Designing a minibinder against a zinc finger CGNR domain-containing protein

The target is a zinc finger CGNR domain-containing protein from Paenibacillus.

Target sequence: MENLALEFMNSQWYDWRGTGRSEDRLDRPGWLEAFLEKWELQAQIPPQPRERTALGELRKAMRAITECASSGREPDHGDIARLNEAMAEVPSRPVLTREEGGWRLESTTGDRGWTAVMGRVAVAYARLLAEEDVRRLKICANEDCRWIFFDESRSRTARWCDDKMCGNLMKVRRFRKRRKEND

Starting binder sequence: MKKEIKIIKLIKNFLQVIIVVLEVEKNGRKALKPQSRTPGPSKEEDIEFLLQIIKDKADEIIEEIKKD

The predicted pose of the binder on its target:
Amino acid sequence: MENLALEFMNSQWYDWRGTGRSEDRLDRPGWLEAFLEKWELQAQIPPQPRERTALGELRKAMRAITECASSGREPDHGDIARLNEAMAEVPSRPVLTREEGGWRLESTTGDRGWTAVMGRVAVAYARLLAEEDVRRLKICANEDCRWIFFDESRSRTARWCDDKMCGNLMKVRRFRKRRKEND
Amino acid sequence: MKKEIKIIKLIKNFLQVIIVVLEVEKNGRKALKPQSRTPGPSKEEDIEFLLQIIKDKADEIIEEIKKD
């Protein structure tokens, strides 16, 4: 599933191979440009230091809520408050537009700046929690990977963000462990 | 699970990883999902890791065949 909030949360990359490497892709040349372009968002690149900190804090709150939801635990109220604060700083307003032969009602948020970007990310995440089957919002069971994905499988039984990669690696790790226990 | 069914699943998983290696050879690192790409421009590191998985899958298939 293509989703603004999922892509934002996954801007922190961890090496699925278990090397201990990680990358904050918010800081990678070109990543922010491609992200903003893909989602039709506008903001100055690079973000100011305070804006970069706010982006990281929002991502951290969203990931923490996802960790709780995927494990059946209650989210920390502080993390929910941070999400709500991001949405509140760019309130949605209904706009009625006259079109050819009809009417269109839509909600408009502010269209520019990092406050607007974070507001749209926060709204997309809130909709994911409230309007989708939250049991499908999962963290890859490969603990080295930590990728957040939406489980589109029929029975909501997916364990891995990618069966071909993390799924096969974890099966191989299980095999290696079994061989060592047996000699 | 029946031995034959387990072997078929292991072979399926083995072939899945081979296909990923071939896709990376053909199309470069963009053939990998964003979570699977290491930082930097080198596909060789990705391919080497995948080849190790393939080797271990082959060993697992051989071990399963040899079970009584």

All structures and outcomes here are model predictions, and none has been measured experimentally.

1. Problem: Binder loop residue Q35 packs against target W147 and C161 and forms a backbone hydrogen bond with target W13. Does Q35→E make the binder less effective in the model? Solution: Yes, far less effective, so the starting design remains the running best. The pose shifts, E35 only grazes the target, and binder K33 and P34 lose their contacts. This partly aromatic site probably accepts a neutral amide more readily than a charge.

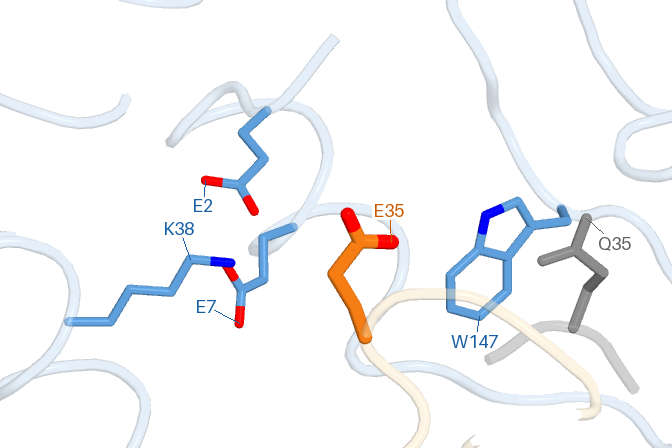
Q35→E near target E7 and W147, with the old binder overlaid on the new pose, the old side chain gray, the new one orange and target residues blue. The close-ups each come from a single predicted structure, whose polar contacts are dashed; some don't hold up in repeat predictions, and the text doesn't count them.

2. Problem: In the binder's second helix, E60 rests on target F175 and forms a salt bridge with target R178. Is E60→T predicted to outperform the running best? Solution: No, it underperforms badly and is dropped. The model cannot place the binder with confidence, so there are no new contacts to interpret. Threonine may be too short to reach these partners, and it favors helices less than glutamate does.

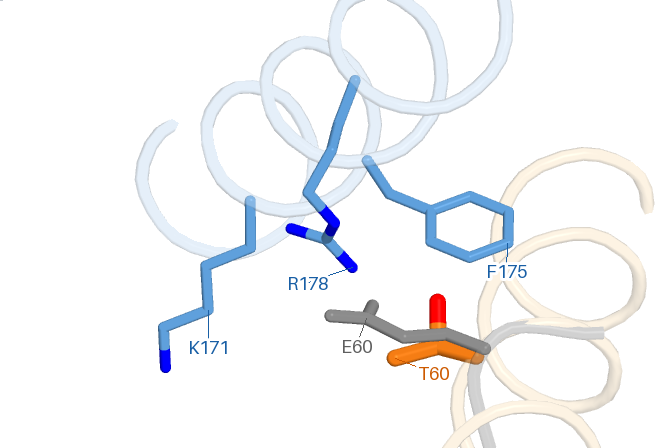
E60→T with target K171, F175 and R178.

3. Problem: Binder K9 has no lasting contact with the target, while R37 makes a backbone hydrogen bond with target R25. Does K9→E/R37→Q reduce the predicted hold? Solution: No, the hold becomes firmer, and both edits are carried forward. Q37 preserves the bond and E9 still has no steady partner. Elsewhere, binder Q35 and P39 gain hydrogen bonds to target C161 and R21, while binder S36 loses one. Shedding positive charge plausibly suits this arginine- and lysine-rich surface, though neither edit is tested alone.

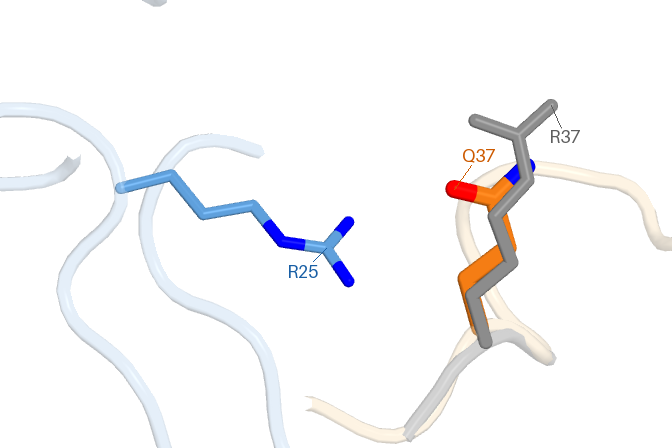
R37→Q with target R25.

4. Problem: In the binder's first helix, N13 brushes target N168 and K171, while Q16 packs against target K164 and hydrogen-bonds to N168. Does N13→W/Q16→F render the binder less effective in the model? Solution: Yes, much less effective, and the pair is discarded. Both rings reach target K164, with the tryptophan also on N168 and the phenylalanine on M165. However, the hydrogen bond disappears, and binder V17 and V20 lose packing. The added bulk may prop the helix away from the target.

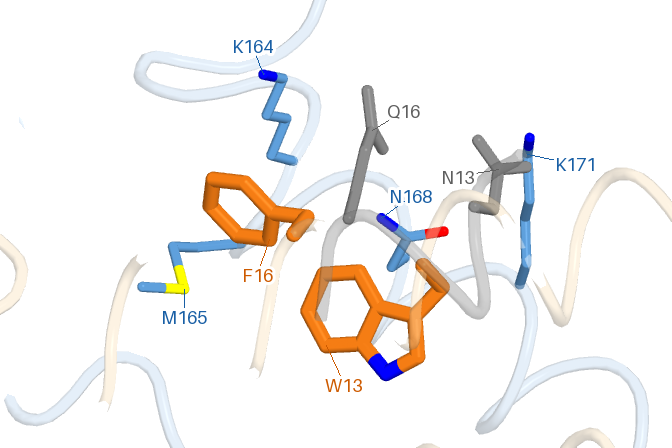
N13→W/Q16→F with target K164, M165, N168 and K171.

5. Problem: Binder Q16 still touches target K164 and N168. Is Q16→E expected to outperform the running best? Solution: No, performance is on par, and Q16 stays. Glutamate keeps the hydrogen bond to N168 but gives up the packing on K164 and forms no salt bridge with it. A polar group of similar size seems sufficient here.

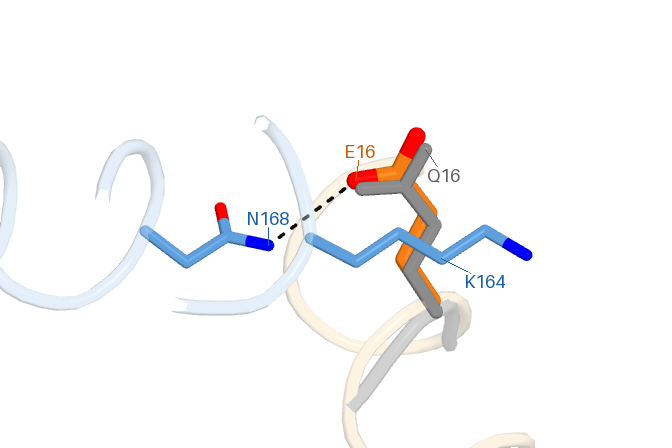
Q16→E with target K164 and N168.

6. Problem: In the binder's loop, L32 lies against target M165, and Q37 has its backbone bond with target R25. Does L32→F/Q37→W weaken the modelled hold? Solution: Yes, greatly, so neither is kept. F32 still meets M165, but W37 only skims target R25 and R28. Backbone bonds vanish at binder positions 34, 35 and 37, suggesting that one or both rings disturb the loop's seating.

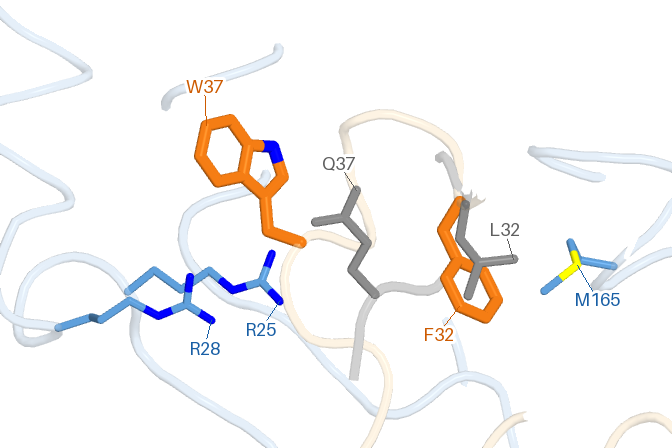
L32→F/Q37→W with target R25, R28 and M165, the old binder overlaid on the new pose.

7. Problem: Binder V17 packs against target N168, and binder T38 against target R17. Is V17→A/T38→N predicted to make the binder less effective? Solution: Yes, by a wide margin, and the running best stands. N38 adds contact with target W13, but A17 scarcely reaches N168, and binder Q16 and V20 lose contacts too. Trimming valine may loosen the first helix, although the asparagine could also be responsible.

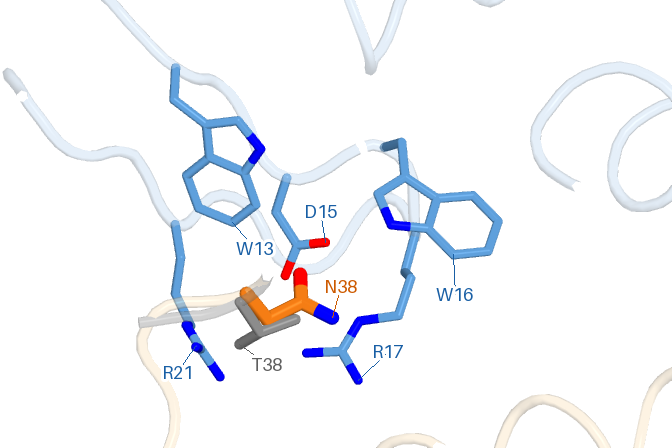
T38→N with target W13, W16 and R17.

8. Problem: Binder loop residue S36 sits against target W16 and M165. Does S36→F outperform the running best in the prediction? Solution: Yes, it does, and it becomes the new running best. The ring keeps both partners and adds target C161, D162 and C166, while binder K33 gains a salt bridge to D162. Despite small losses at binder L32 and Q35, phenylalanine appears to fill a largely hydrophobic hollow that serine leaves open.

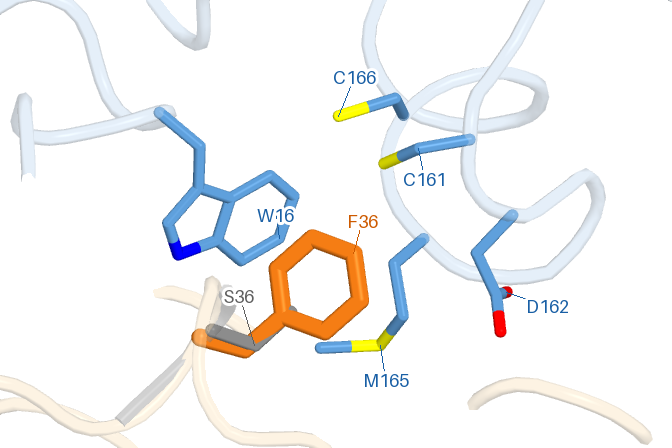
S36→F with target W16, C161, D162, M165 and C166.

9. Problem: Binder V20 touches target M165, binder K57 touches target N168 and V172, and binder E60 rests on target F175. Does V20→I/K57→L/E60→Y reduce the predicted hold? Solution: No, the hold is firmer, and all three are carried forward. I20 extends to target K164, and L57 offers V172 a nonpolar partner. Y60 packs against target K171 and F175 and hydrogen-bonds to R178, fitting the idea that this position needs reach. Improved packing is a likely reason, but the credit cannot be divided.

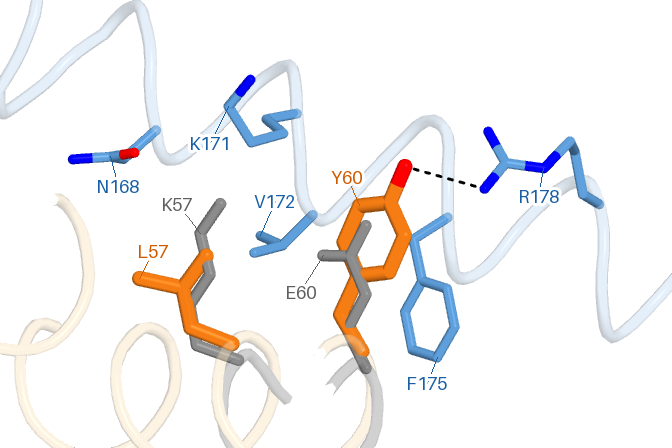
K57→L/E60→Y with target K171, V172, F175 and R178.

10. Problem: Binder V17 meets target N168, and binder I53 meets target W16 and L169. Binder P39 packs against target W13 and E23, with a backbone bond to R21. Does V17→A/P39→K/I53→V leave the binder less effective in the model? Solution: Yes, less effective, and the edits are set aside. A17 again falls short of N168, K39 retains only E23, and V53 trades its hydrophobic partners for N168. Lost packing probably matters, though no single edit can be blamed.

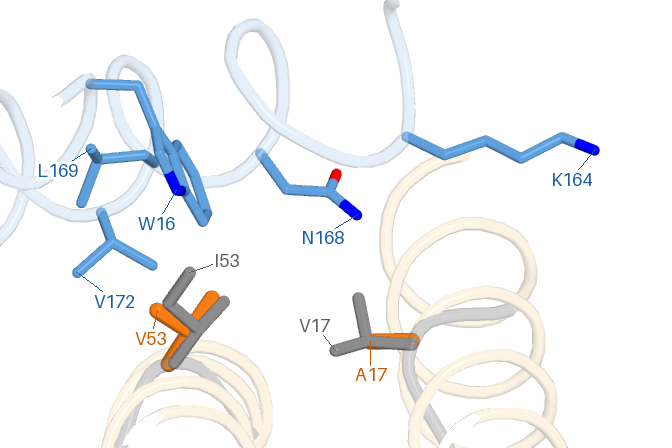
V17→A/I53→V with target W16, N168 and L169.

11. Problem: Binder loop residues R29 and K30 make no lasting contact with the target. Is R29→H/K30→G predicted to beat the running best? Solution: No, the two are about level, and the running best is unchanged. The replacements also stay clear of the target, suggesting that removing positive charge does little this far from the interface.

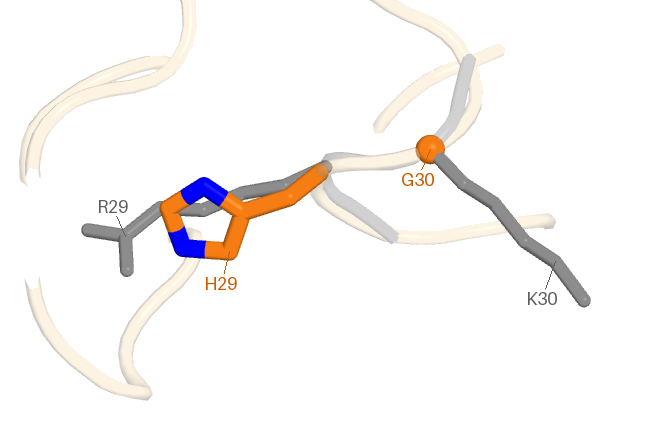
R29→H/K30→G, with no target residue close enough to draw.

12. Problem: Binder P39 contacts target W13, R21 and E23, while binder D59 packs against target F175 and R176 and forms a salt bridge with the latter. Does P39→W/D59→I lessen the computed hold? Solution: Yes, sharply, and both are dropped. W39 merely brushes target W13 and W16, I59 hardly reaches target R179, and binder P34 and Q35 lose packing. Proline's rigidity may shape the loop, and isoleucine cannot pair with arginine as aspartate does.

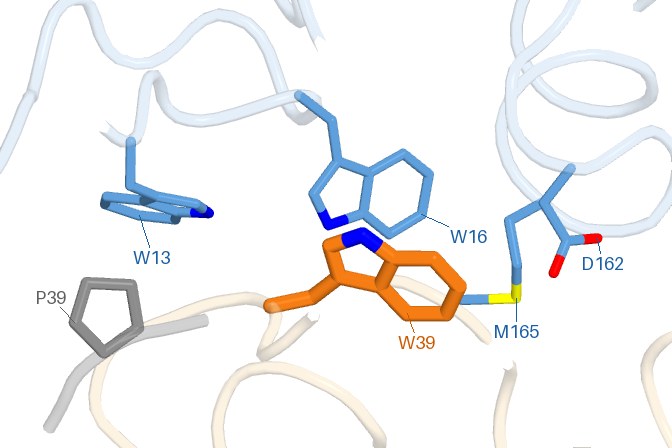
P39→W with target W13 and W16, the old binder overlaid on the new pose.

13. Problem: Binder K33 forms a salt bridge with target D162, and binder E45 with target R17 and R21. Binder I53 packs against target W16 and L169. Is K33→G/E45→Q/I53→N expected to make the binder less effective? Solution: Yes, far less, so none is retained. G33 makes a backbone bond with D162, Q45 grazes R17, and N53 hydrogen-bonds to target R176. These contacts, even with a new salt bridge from binder D46 to R17, apparently cannot replace the original charge pairs and hydrophobic packing.

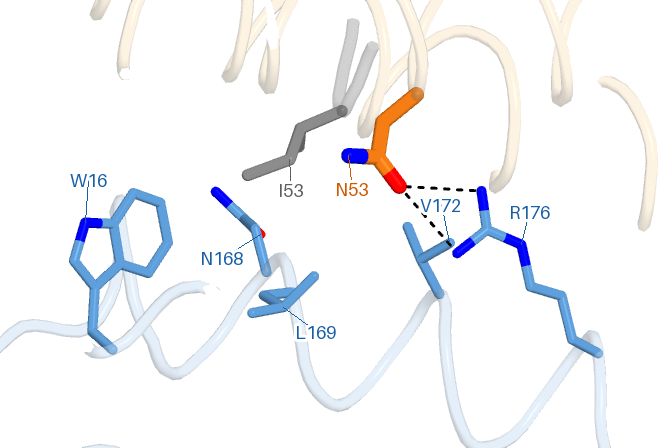
I53→N with target W16, L169 and R176.

14. Problem: Binder I54 has no steady target partner, while binder D56 touches target V172 and forms a salt bridge with target R176. Does I54→A/D56→G outperform the running best in the model? Solution: No, it performs about equally and is not adopted. A54 stays out of contact and G56 has little, while binder I53 and L57 gain packing on target N168. The salt bridge seems dispensable, perhaps because that packing compensates.

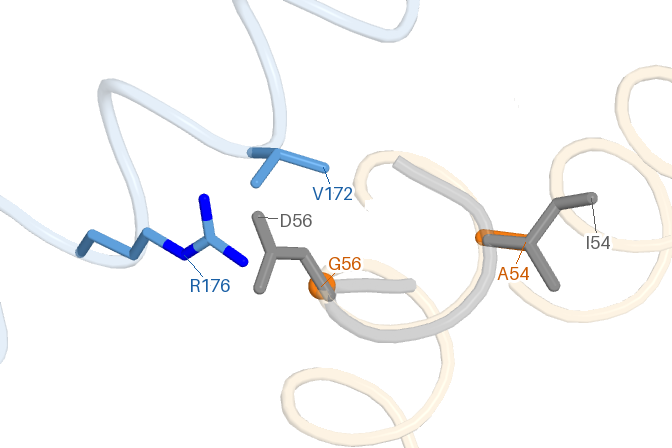
I54→A/D56→G with target V172 and R176.

15. Problem: Binder K30 lies clear of the target, and binder T38 now only brushes target W13, R17 and R21. Does K30→G/T38→V reduce the predicted hold? Solution: No, the hold is essentially unaffected, and the running best stays. V38 packs against W13 and R17, and binder E9 pairs with target K171. Meanwhile binder N13 loses a hydrogen bond and E45 some packing, so gains and losses may cancel.

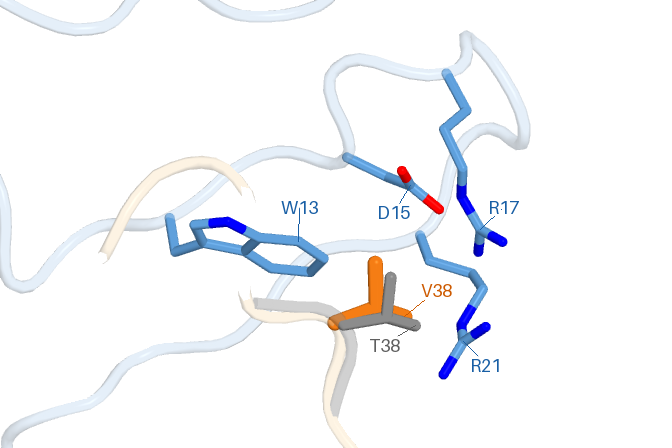
T38→V with target W13, R17 and R21.

The best design overall comes from round 9, carries K9→E/V20→I/S36→F/R37→Q/K57→L/E60→Y, and is predicted to bind far better than the start.

Final binder sequence: MKKEIKIIELIKNFLQVIIIVLEVEKNGRKALKPQFQTPGPSKEEDIEFLLQIIKDLADYIIEEIKKD

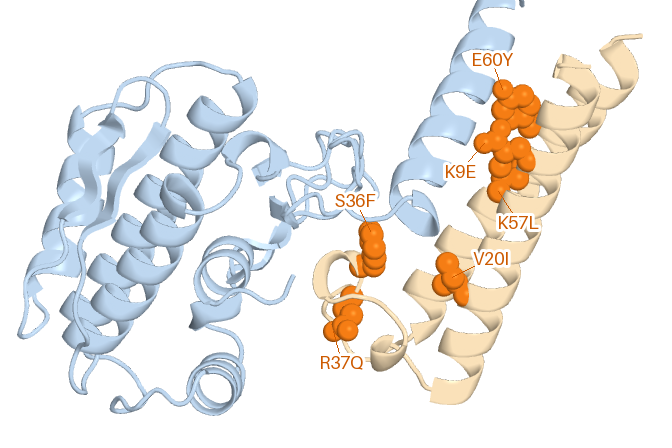
The final complex, with the target pale blue, the binder pale orange and side chains that differ from the start as orange spheres.

The predictions favor a well-seated binder loop, with neutral Q35 beside target W147, aromatic F36 between target W16 and M165, and backbone bonds at binder P34, Q35, Q37 and P39. In the binder's second helix, they favor hydrophobic F49, L50, I53 and L57 along target W16, M165, L169 and V172, with a long side chain such as Y60 reaching target F175 and R178. The first helix appears to suit polar N13 and Q16 beside branched V17 and I20. The best design also keeps binder K33, E45 and D59 opposite complementary charges, whereas binder positions 29, 30, 54 and 56 look tolerant.

The clearest changes to avoid are glutamate at binder position 35 and threonine at 60. Evidence from combined edits also argues, less directly, against large rings at binder positions 13, 16, 32, 37 and 39, and against smaller side chains at 17 and 53.